The target was a thioredoxin-like fold domain-containing protein from Gammaproteobacteria. Its site comprised a helical stretch bearing Val39, Leu40, Ile43, Asp44, Ala46, Val47 and Val48, flanked by the segments from Ala10 to Pro14 and from Ile51 to Thr54. All structures and outcomes described here were computed, and none was measured in an experiment.

Target sequence: MSDLIEIYSASHCPHCSAATERIRDWLADVDFELQRHNVLDDIDRAVVLGIRQTPALVINGRLVHQGPITEKHLQRLLTQQPWRD

Starting binder, a three-helix minibinder of 70 residues: SPEMEAIYEAFLEAGLKAVARGRPGMSLDELRRLLQDAYREIARRVSDPAEFEQRYLARMLDILAAFRRQ

Folding the sequences together gives this model.
């Protein structure tokens, strides 16, 4: 069963497409499903997830990162895998 | 523009006061619509919509989260 990775963005997020491609490239050898969502289209879910800024990274329904996404952030997330605790 | 940002901040403050009072006459859906409409109207008029969006998205979500807990 693959991990579900959701990227939450907003209407004026010029870096969100690049973040999506960086995540897809970095996880190319990991079995996952990737979805992109707009916070303003589903405010209720964003509130429940605790999203405060974009881009926001949600893995298997758990908010694991929000704010600018760097390669260091991705490497730390894949090493620690906080969504599996 | 500073004037438009001040208007949005005043609207957010009114939402916070409504949450603090526990007003039974305003629904969560009604508050959400008001905040979203104000945000979108102002975001079209600011010089840096992406910066504005990041500053005020967190406040809008905080207000809605607090209102849901009532």
């Amino acid at each position: 069963m693959s991990d579900l990775i959701e990227i939450y963005s907003a209407s004026h997020c010029p870096h969100c497409s690049a973040a999506t491609e960086r995540i897809r490239d970095w996880l190319a050898d990991v079995d996952f499903e990737l979805q992109r969502h707009n916070v303003l289209d589903d405010i209720d879910r964003a509130v429940v997830l605790g999203i405060r800024q974009t881009p926001a990274l949600v893995i298997n329904g758990r908010l694991v990162h929000q704010g600018p996404i760097t390669e260091k952030h991705l490497q730390r997330l894949l090493t620690q895998q906080p969504w599996r605790d | 523009s500073p004037e438009m940002e001040a208007i949005y901040e005043a609207f957010l403050e009114a939402g916070l006061k409504a949450v603090a009072r526990g007003r039974p006459g305003m629904s969560l859906d009604e508050l959400r619509r008001l905040l979203q409409d104000a945000y979108r109207e102002i975001a079209r008029r600011v010089s840096d919509p992406a910066e504005f969006e990041q500053r005020y998205l967190a406040r809008m979500l905080d207000i809605l989260a607090a209102f849901r807990r009532q």

Each design was compared with the parent sequence, meaning the best design up to that point. Mutated residues always belong to the binder.

The first design was Gln54Val + Leu64Met. Gln54 had hydrogen-bonded to target Thr54, while Leu64 only grazed target Ile43 and Val47. The pair was predicted to be harmless, and the parent was kept. Val54 made no steady contact but Met64 packed against Ile43, so the changes may have offset each other.

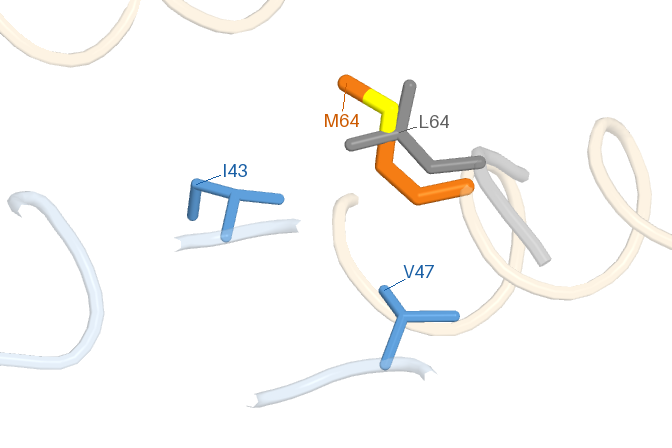
Leu64Met beside target Ile43 and Val47, with the old side chain in gray, the new one in orange and target residues in blue. Only one of the repeated predictions is pictured each time, with dashes for its possible hydrogen bonds; the description keeps to bonds found in a majority of the models.

Gln36Lys altered a helix 2 residue that hydrogen-bonded to the backbone of target Leu40 and rested on Ile43. No real change was expected, and it was not adopted. Lys36 lost the bond but lay against both residues, its long aliphatic stem perhaps compensating.

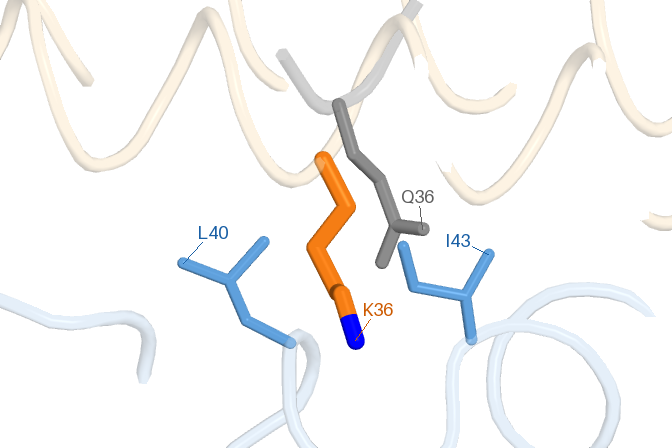
Gln36Lys with target Leu40 and Ile43.

Ala18Leu enlarged a helix 1 residue with no steady target contact. The result was a large predicted gain, and this design became the parent sequence. Leu18 packed on target Ile43 and Asp44, while binder Ile7 and Phe11 met target His12 and Leu40. Binder Arg32 and Gln36 gave up contacts, suggesting that the longer hydrophobic side chain recruited helix 1 at the expense of helix 2.

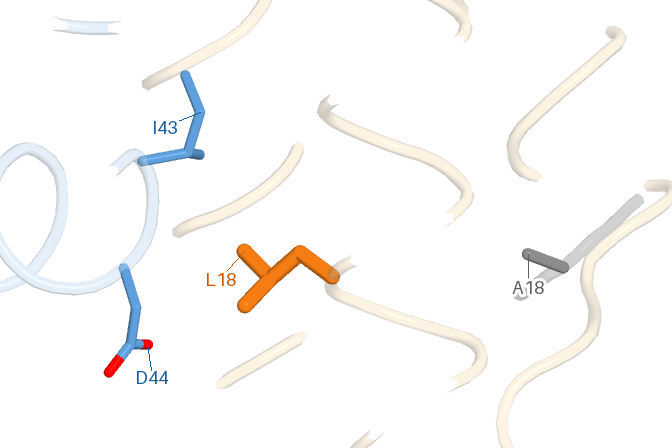
Ala18Leu with target Ile43 and Asp44, the earlier binder superimposed.

Leu61Phe, in helix 3, replaced a leucine lying against target Ala46, Ile51 and Arg52. It was expected to hurt badly and was discarded. Phe61 reached Val39, Ile43 and Val47, but binder Ile7 and Phe11 lost their contacts as Arg32 and Gln36 regained theirs. The rigid ring may have been too bulky to let helix 1 settle.

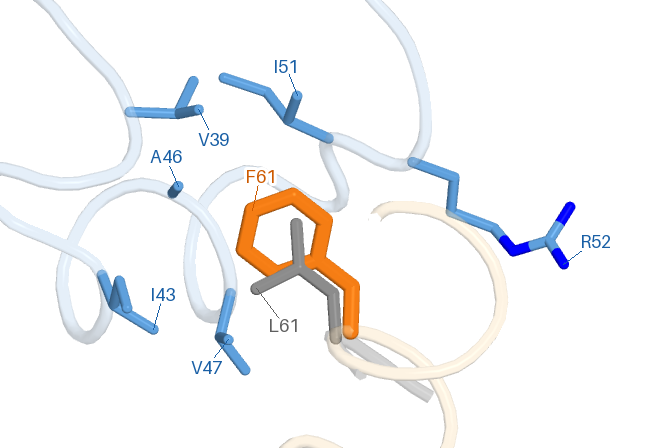
Leu61Phe among target Val39, Ile43, Ala46, Val47, Ile51 and Arg52.

In Ala65Tyr + Arg68Asn, the alanine had lightly brushed target Val47 and Arg52, and the arginine had covered Val47 and formed a salt bridge with Asp44. The combination was predicted to be severely damaging and was dropped. No reliable binding arrangement emerged, so crowding by Tyr65 could not be distinguished from the shorter reach of Asn68.

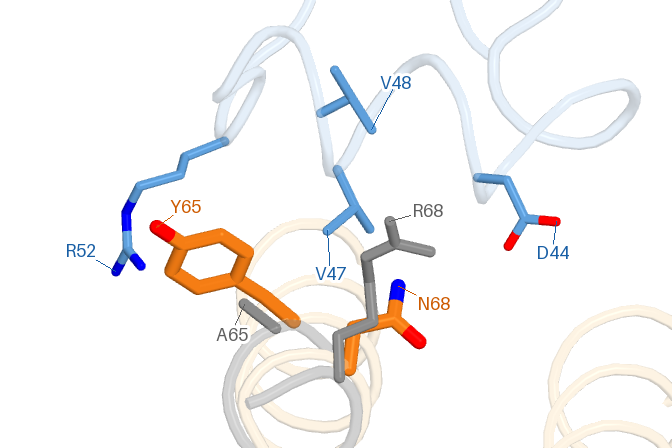
Ala65Tyr + Arg68Asn near target Asp44, Val47, Val48 and Arg52.

Met4Leu changed a helix 1 residue that did not consistently touch the target. It was predicted to be helpful and entered the parent sequence. Leu4 also stayed clear of the target, leaving the gain unexplained by contacts.

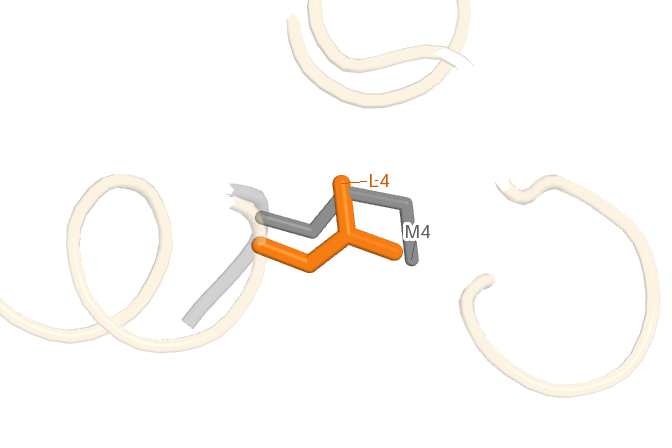
Met4Leu, with no target residue close enough to draw.

Phe11His + Pro24Leu combined a ring that packed on target Leu40 with a loop position lacking steady contact. These mutations were predicted to be tolerated, without displacing the parent. His11 still lay on Leu40, suggesting that a more polar ring could serve, and Leu24 remained off the interface.

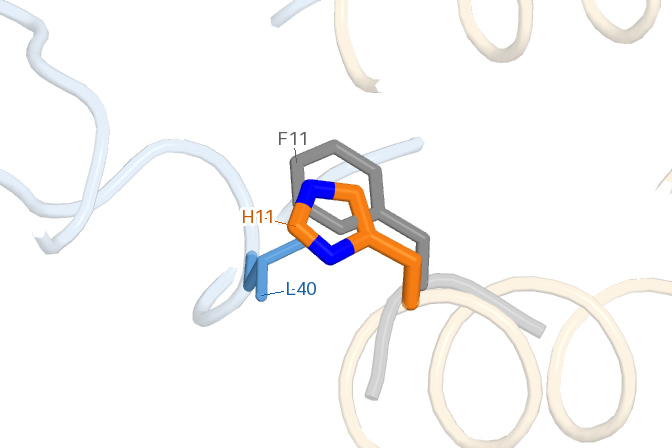
Phe11His with target Leu40.

Leu61Met exchanged a side chain then touching target Ile51 and Arg52. The predicted effect was neutral, so leucine stayed. Met61 contacted Ile43, Ala46, Val47 and Arg52, and its flexibility probably let it fit where phenylalanine had fared poorly.

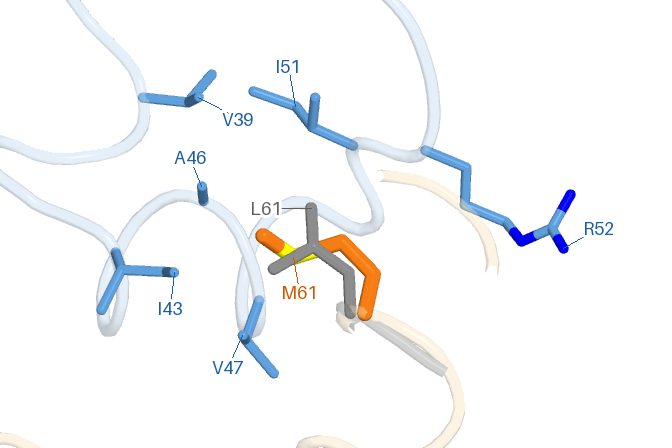
Leu61Met among target Ile43, Ala46, Val47, Ile51 and Arg52.

Asp62Ala + Arg68Tyr changed two salt-bridging residues of helix 3: Asp62 had paired with target Arg52, and Arg68 with target Asp44 while covering Val47. Together the mutations were expected to help, and both were carried forward. Ala62 scarcely reached Arg52, whereas Tyr68 hydrogen-bonded to Asp44 and packed on it and Val47. A ring with a hydroxyl plausibly suited this partly charged, partly hydrophobic patch, although neither mutation was tested alone.

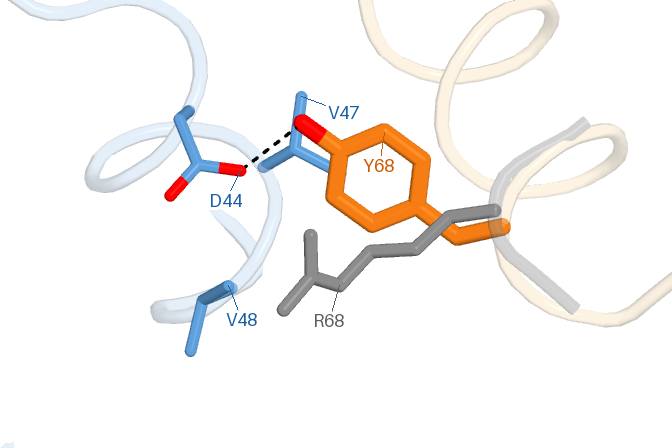
Arg68Tyr with target Asp44, Val47 and Val48.

Glu3Thr affected a helix 1 residue in marginal contact with target His12. A large predicted loss ruled it out. Thr3 had no steady contact and the binder shifted, detaching its Ile7, Phe11 and Ala14 and bringing its Asp29 near the like charge of target Asp44. The slight original contact hardly explained this, though threonine's lower helix propensity may have contributed.

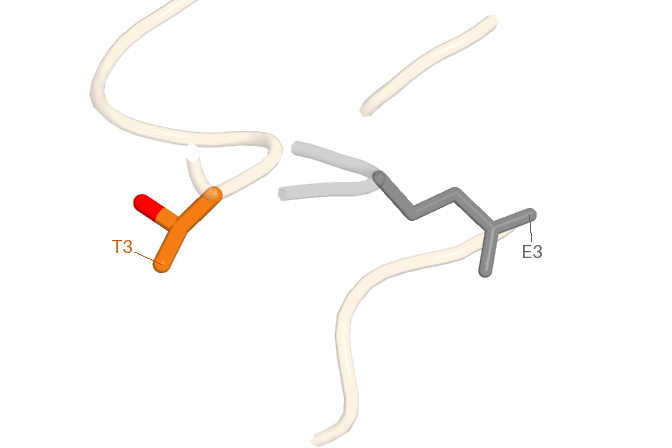
Glu3Thr, with the earlier binder superimposed and no target residue within drawing range.

Leu18Ile substituted an isomer for the leucine resting on target Ile43 and Asp44. It was predicted to be very harmful and was rejected. Ile18 did not hold the target, and the binder again shifted and lost helix 1 contacts. As alanine had also failed to engage, the position seemed to need leucine's shape and reach, beyond hydrophobicity alone.

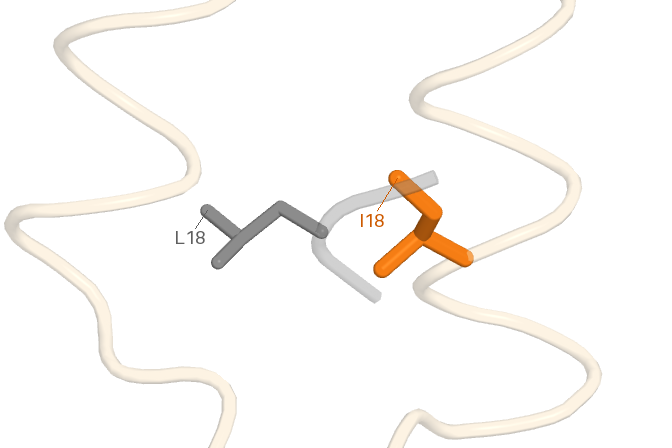
Leu18Ile, with the earlier binder superimposed and no target residue near enough to show.

Leu61Met was then applied to the updated parent, whose leucine touched target Ala46, Ile51 and Arg52. It was expected neither to help nor to hurt, and was set aside. Met61 exchanged Ile51 for Val47, apparently an even trade of hydrophobic packing.

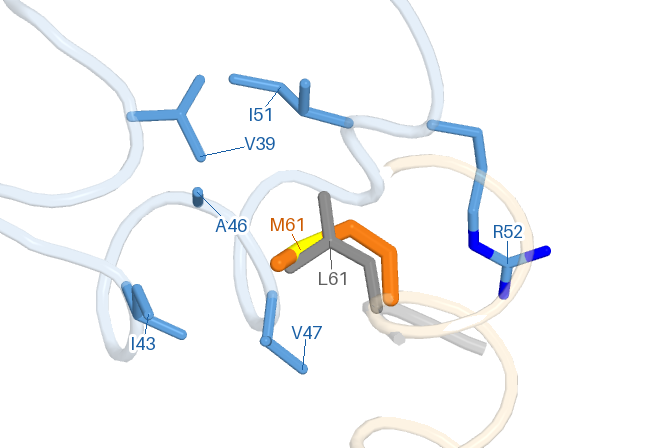
Leu61Met with target Ala46, Val47, Ile51 and Arg52.

Phe11Met + Met60Phe swapped the side chains that packed on target Leu40 and Ile43, respectively. The swap was predicted to be highly damaging and went no further. The complex could not be modelled with confidence; losing the ring at 11, adding bulk at 60, or both could have been responsible.

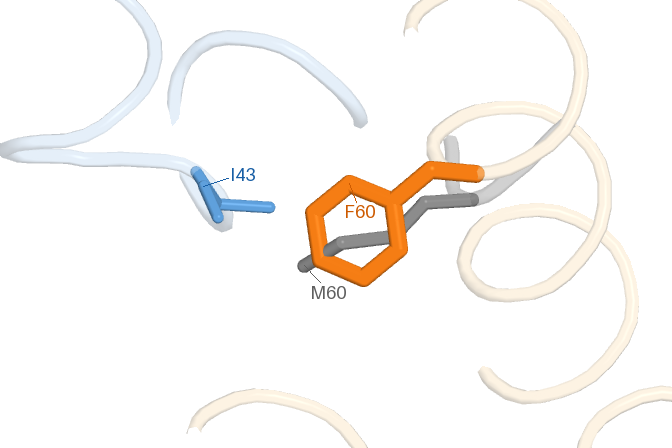
Met60Phe with target Ile43.

Leu34Gln + Leu61Met paired a helix 2 residue lacking steady target contact with the leucine on target Ala46, Ile51 and Arg52. This gave a large predicted loss, and the parent stood. Met61 packed broadly and Gln34 remained out of contact, but binder Ile7, Phe11 and Ala14 disengaged. Since Leu61Met alone had been neutral, the likelier cause was polar Gln34, perhaps disturbing the binder's own packing.

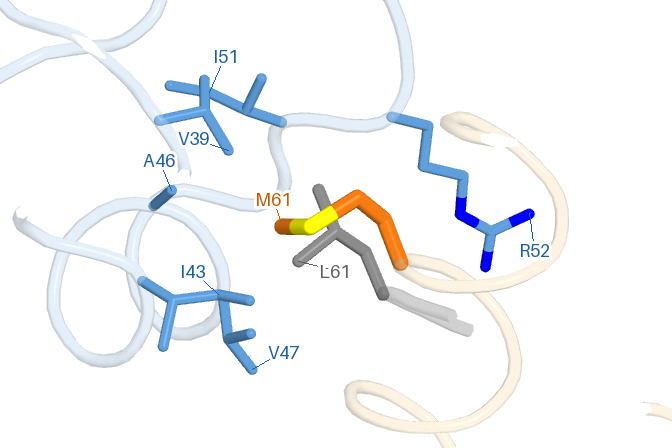
Leu61Met with target Val39, Ile43, Ala46, Val47, Ile51 and Arg52.

In Glu53Leu + Ala62Asp, the glutamate had packed along target Ala10 to His12, hydrogen-bonding to the Ser11 and His12 backbone and to the histidine side chain; the alanine had only skimmed target Arg52. The design was expected to hurt and was not retained. Asp62 restored its salt bridge, but Leu53 merely rested on His12, and helix 1 contacts were lost. The missing hydrogen bonds were a plausible cause, though not an isolated one.

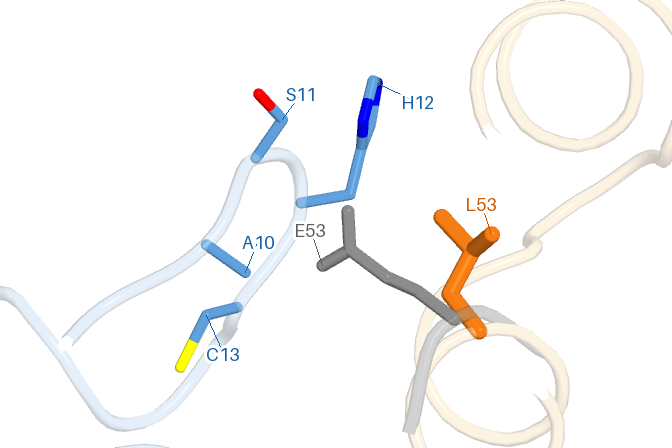
Glu53Leu with target Ala10, Ser11, His12 and Cys13.

Ala10Glu + Leu61Met changed a helix 1 alanine at the edge of target Leu40, along with the leucine against target Ala46, Ile51 and Arg52. Both together were predicted to be tolerated, leaving the parent in place. Glu10 packed on Leu40 and Met61 added Val47, but binder Leu57 left target Val39, possibly cancelling any benefit.

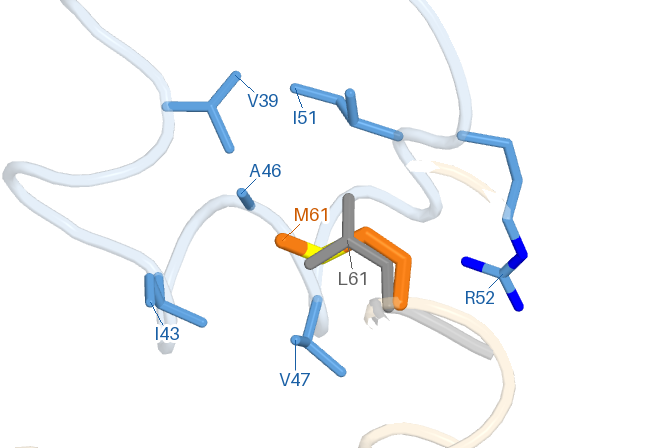
Leu61Met beside target Val39, Ala46, Val47, Ile51 and Arg52.

Glu5Arg reversed the charge of a helix 1 residue with no steady target contact. It was predicted to be strongly harmful and was abandoned. Arg5 made no steady contact either, yet binder Ile7, Phe11 and Ala14 let go as Arg32 and Gln36 engaged. Direct contacts offered no explanation, although a positive charge near a helix's N-terminus can destabilize it.

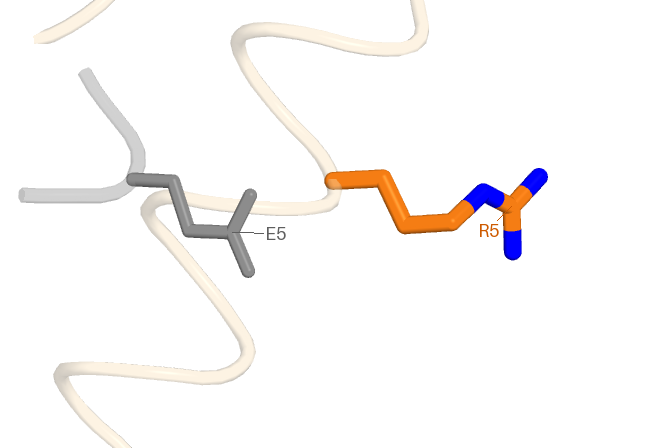
Glu5Arg, with the earlier binder superimposed and no target residue close enough to appear.

Leu61Met + Gln70Asn altered the leucine on target Ala46, Ile51 and Arg52 and the non-contacting C-terminal residue. The pair was predicted to be harmless and was not taken up. Met61 extended to Ile43 and Val47 while Asn70 stayed free, again suggesting that wider contact from position 61 added little.

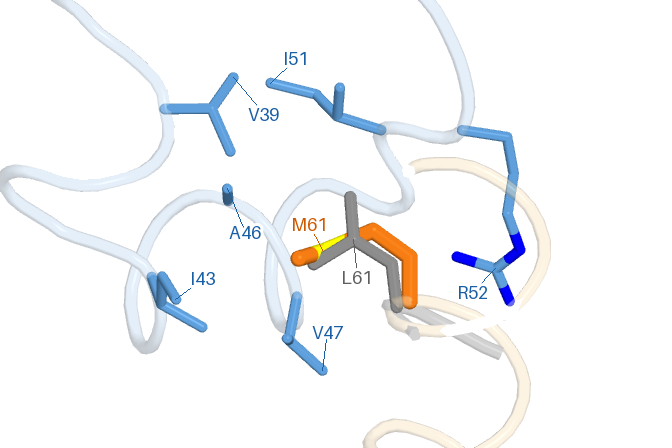
Leu61Met surrounded by target Ile43, Ala46, Val47, Ile51 and Arg52.

The best design overall was Met4Leu + Ala18Leu + Asp62Ala + Arg68Tyr, a large predicted gain over the starting binder, with a confidently modelled interface.

Final sequence: SPELEAIYEAFLEAGLKLVARGRPGMSLDELRRLLQDAYREIARRVSDPAEFEQRYLARMLAILAAFYRQ

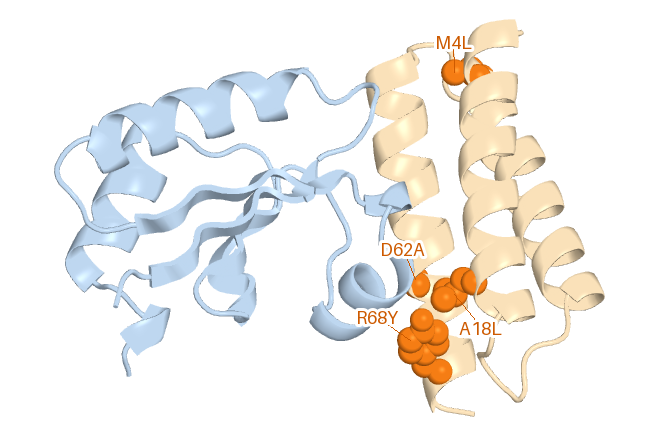
The final complex, with the target in pale blue, the binder in pale orange and side chains that differ from the start as orange spheres.

For this target, the predictions favored a binder that engaged through helices 1 and 3 together. On helix 1 they favored leucine at 18 against target Ile43 and Asp44, supported by Ile7 on target His12, a ring at 11 on target Leu40, and Ala14 on target Ile43. On helix 3, Leu57, Met60, Leu64 and either leucine or methionine at 61 covered the target's hydrophobic surface from Val39 to Ile51. Polar groups bordered this patch: binder Glu53 bonded to target Ser11 and His12, binder Gln54, which appeared replaceable, to target Thr54, and binder Arg23 and Tyr68 to target Asp44. A salt bridge to target Arg52 was dispensable.

The predictions disfavored isoleucine at 18, phenylalanine at 61, threonine at 3, arginine at 5 and probably glutamine at 34, as well as the pairs Ala65Tyr + Arg68Asn, Phe11Met + Met60Phe and Glu53Leu + Ala62Asp. The recurring sign of a poorer design was helix 1 losing its contacts while Arg32 of helix 2 returned to target Ile43, even when the mutation lay away from the interface.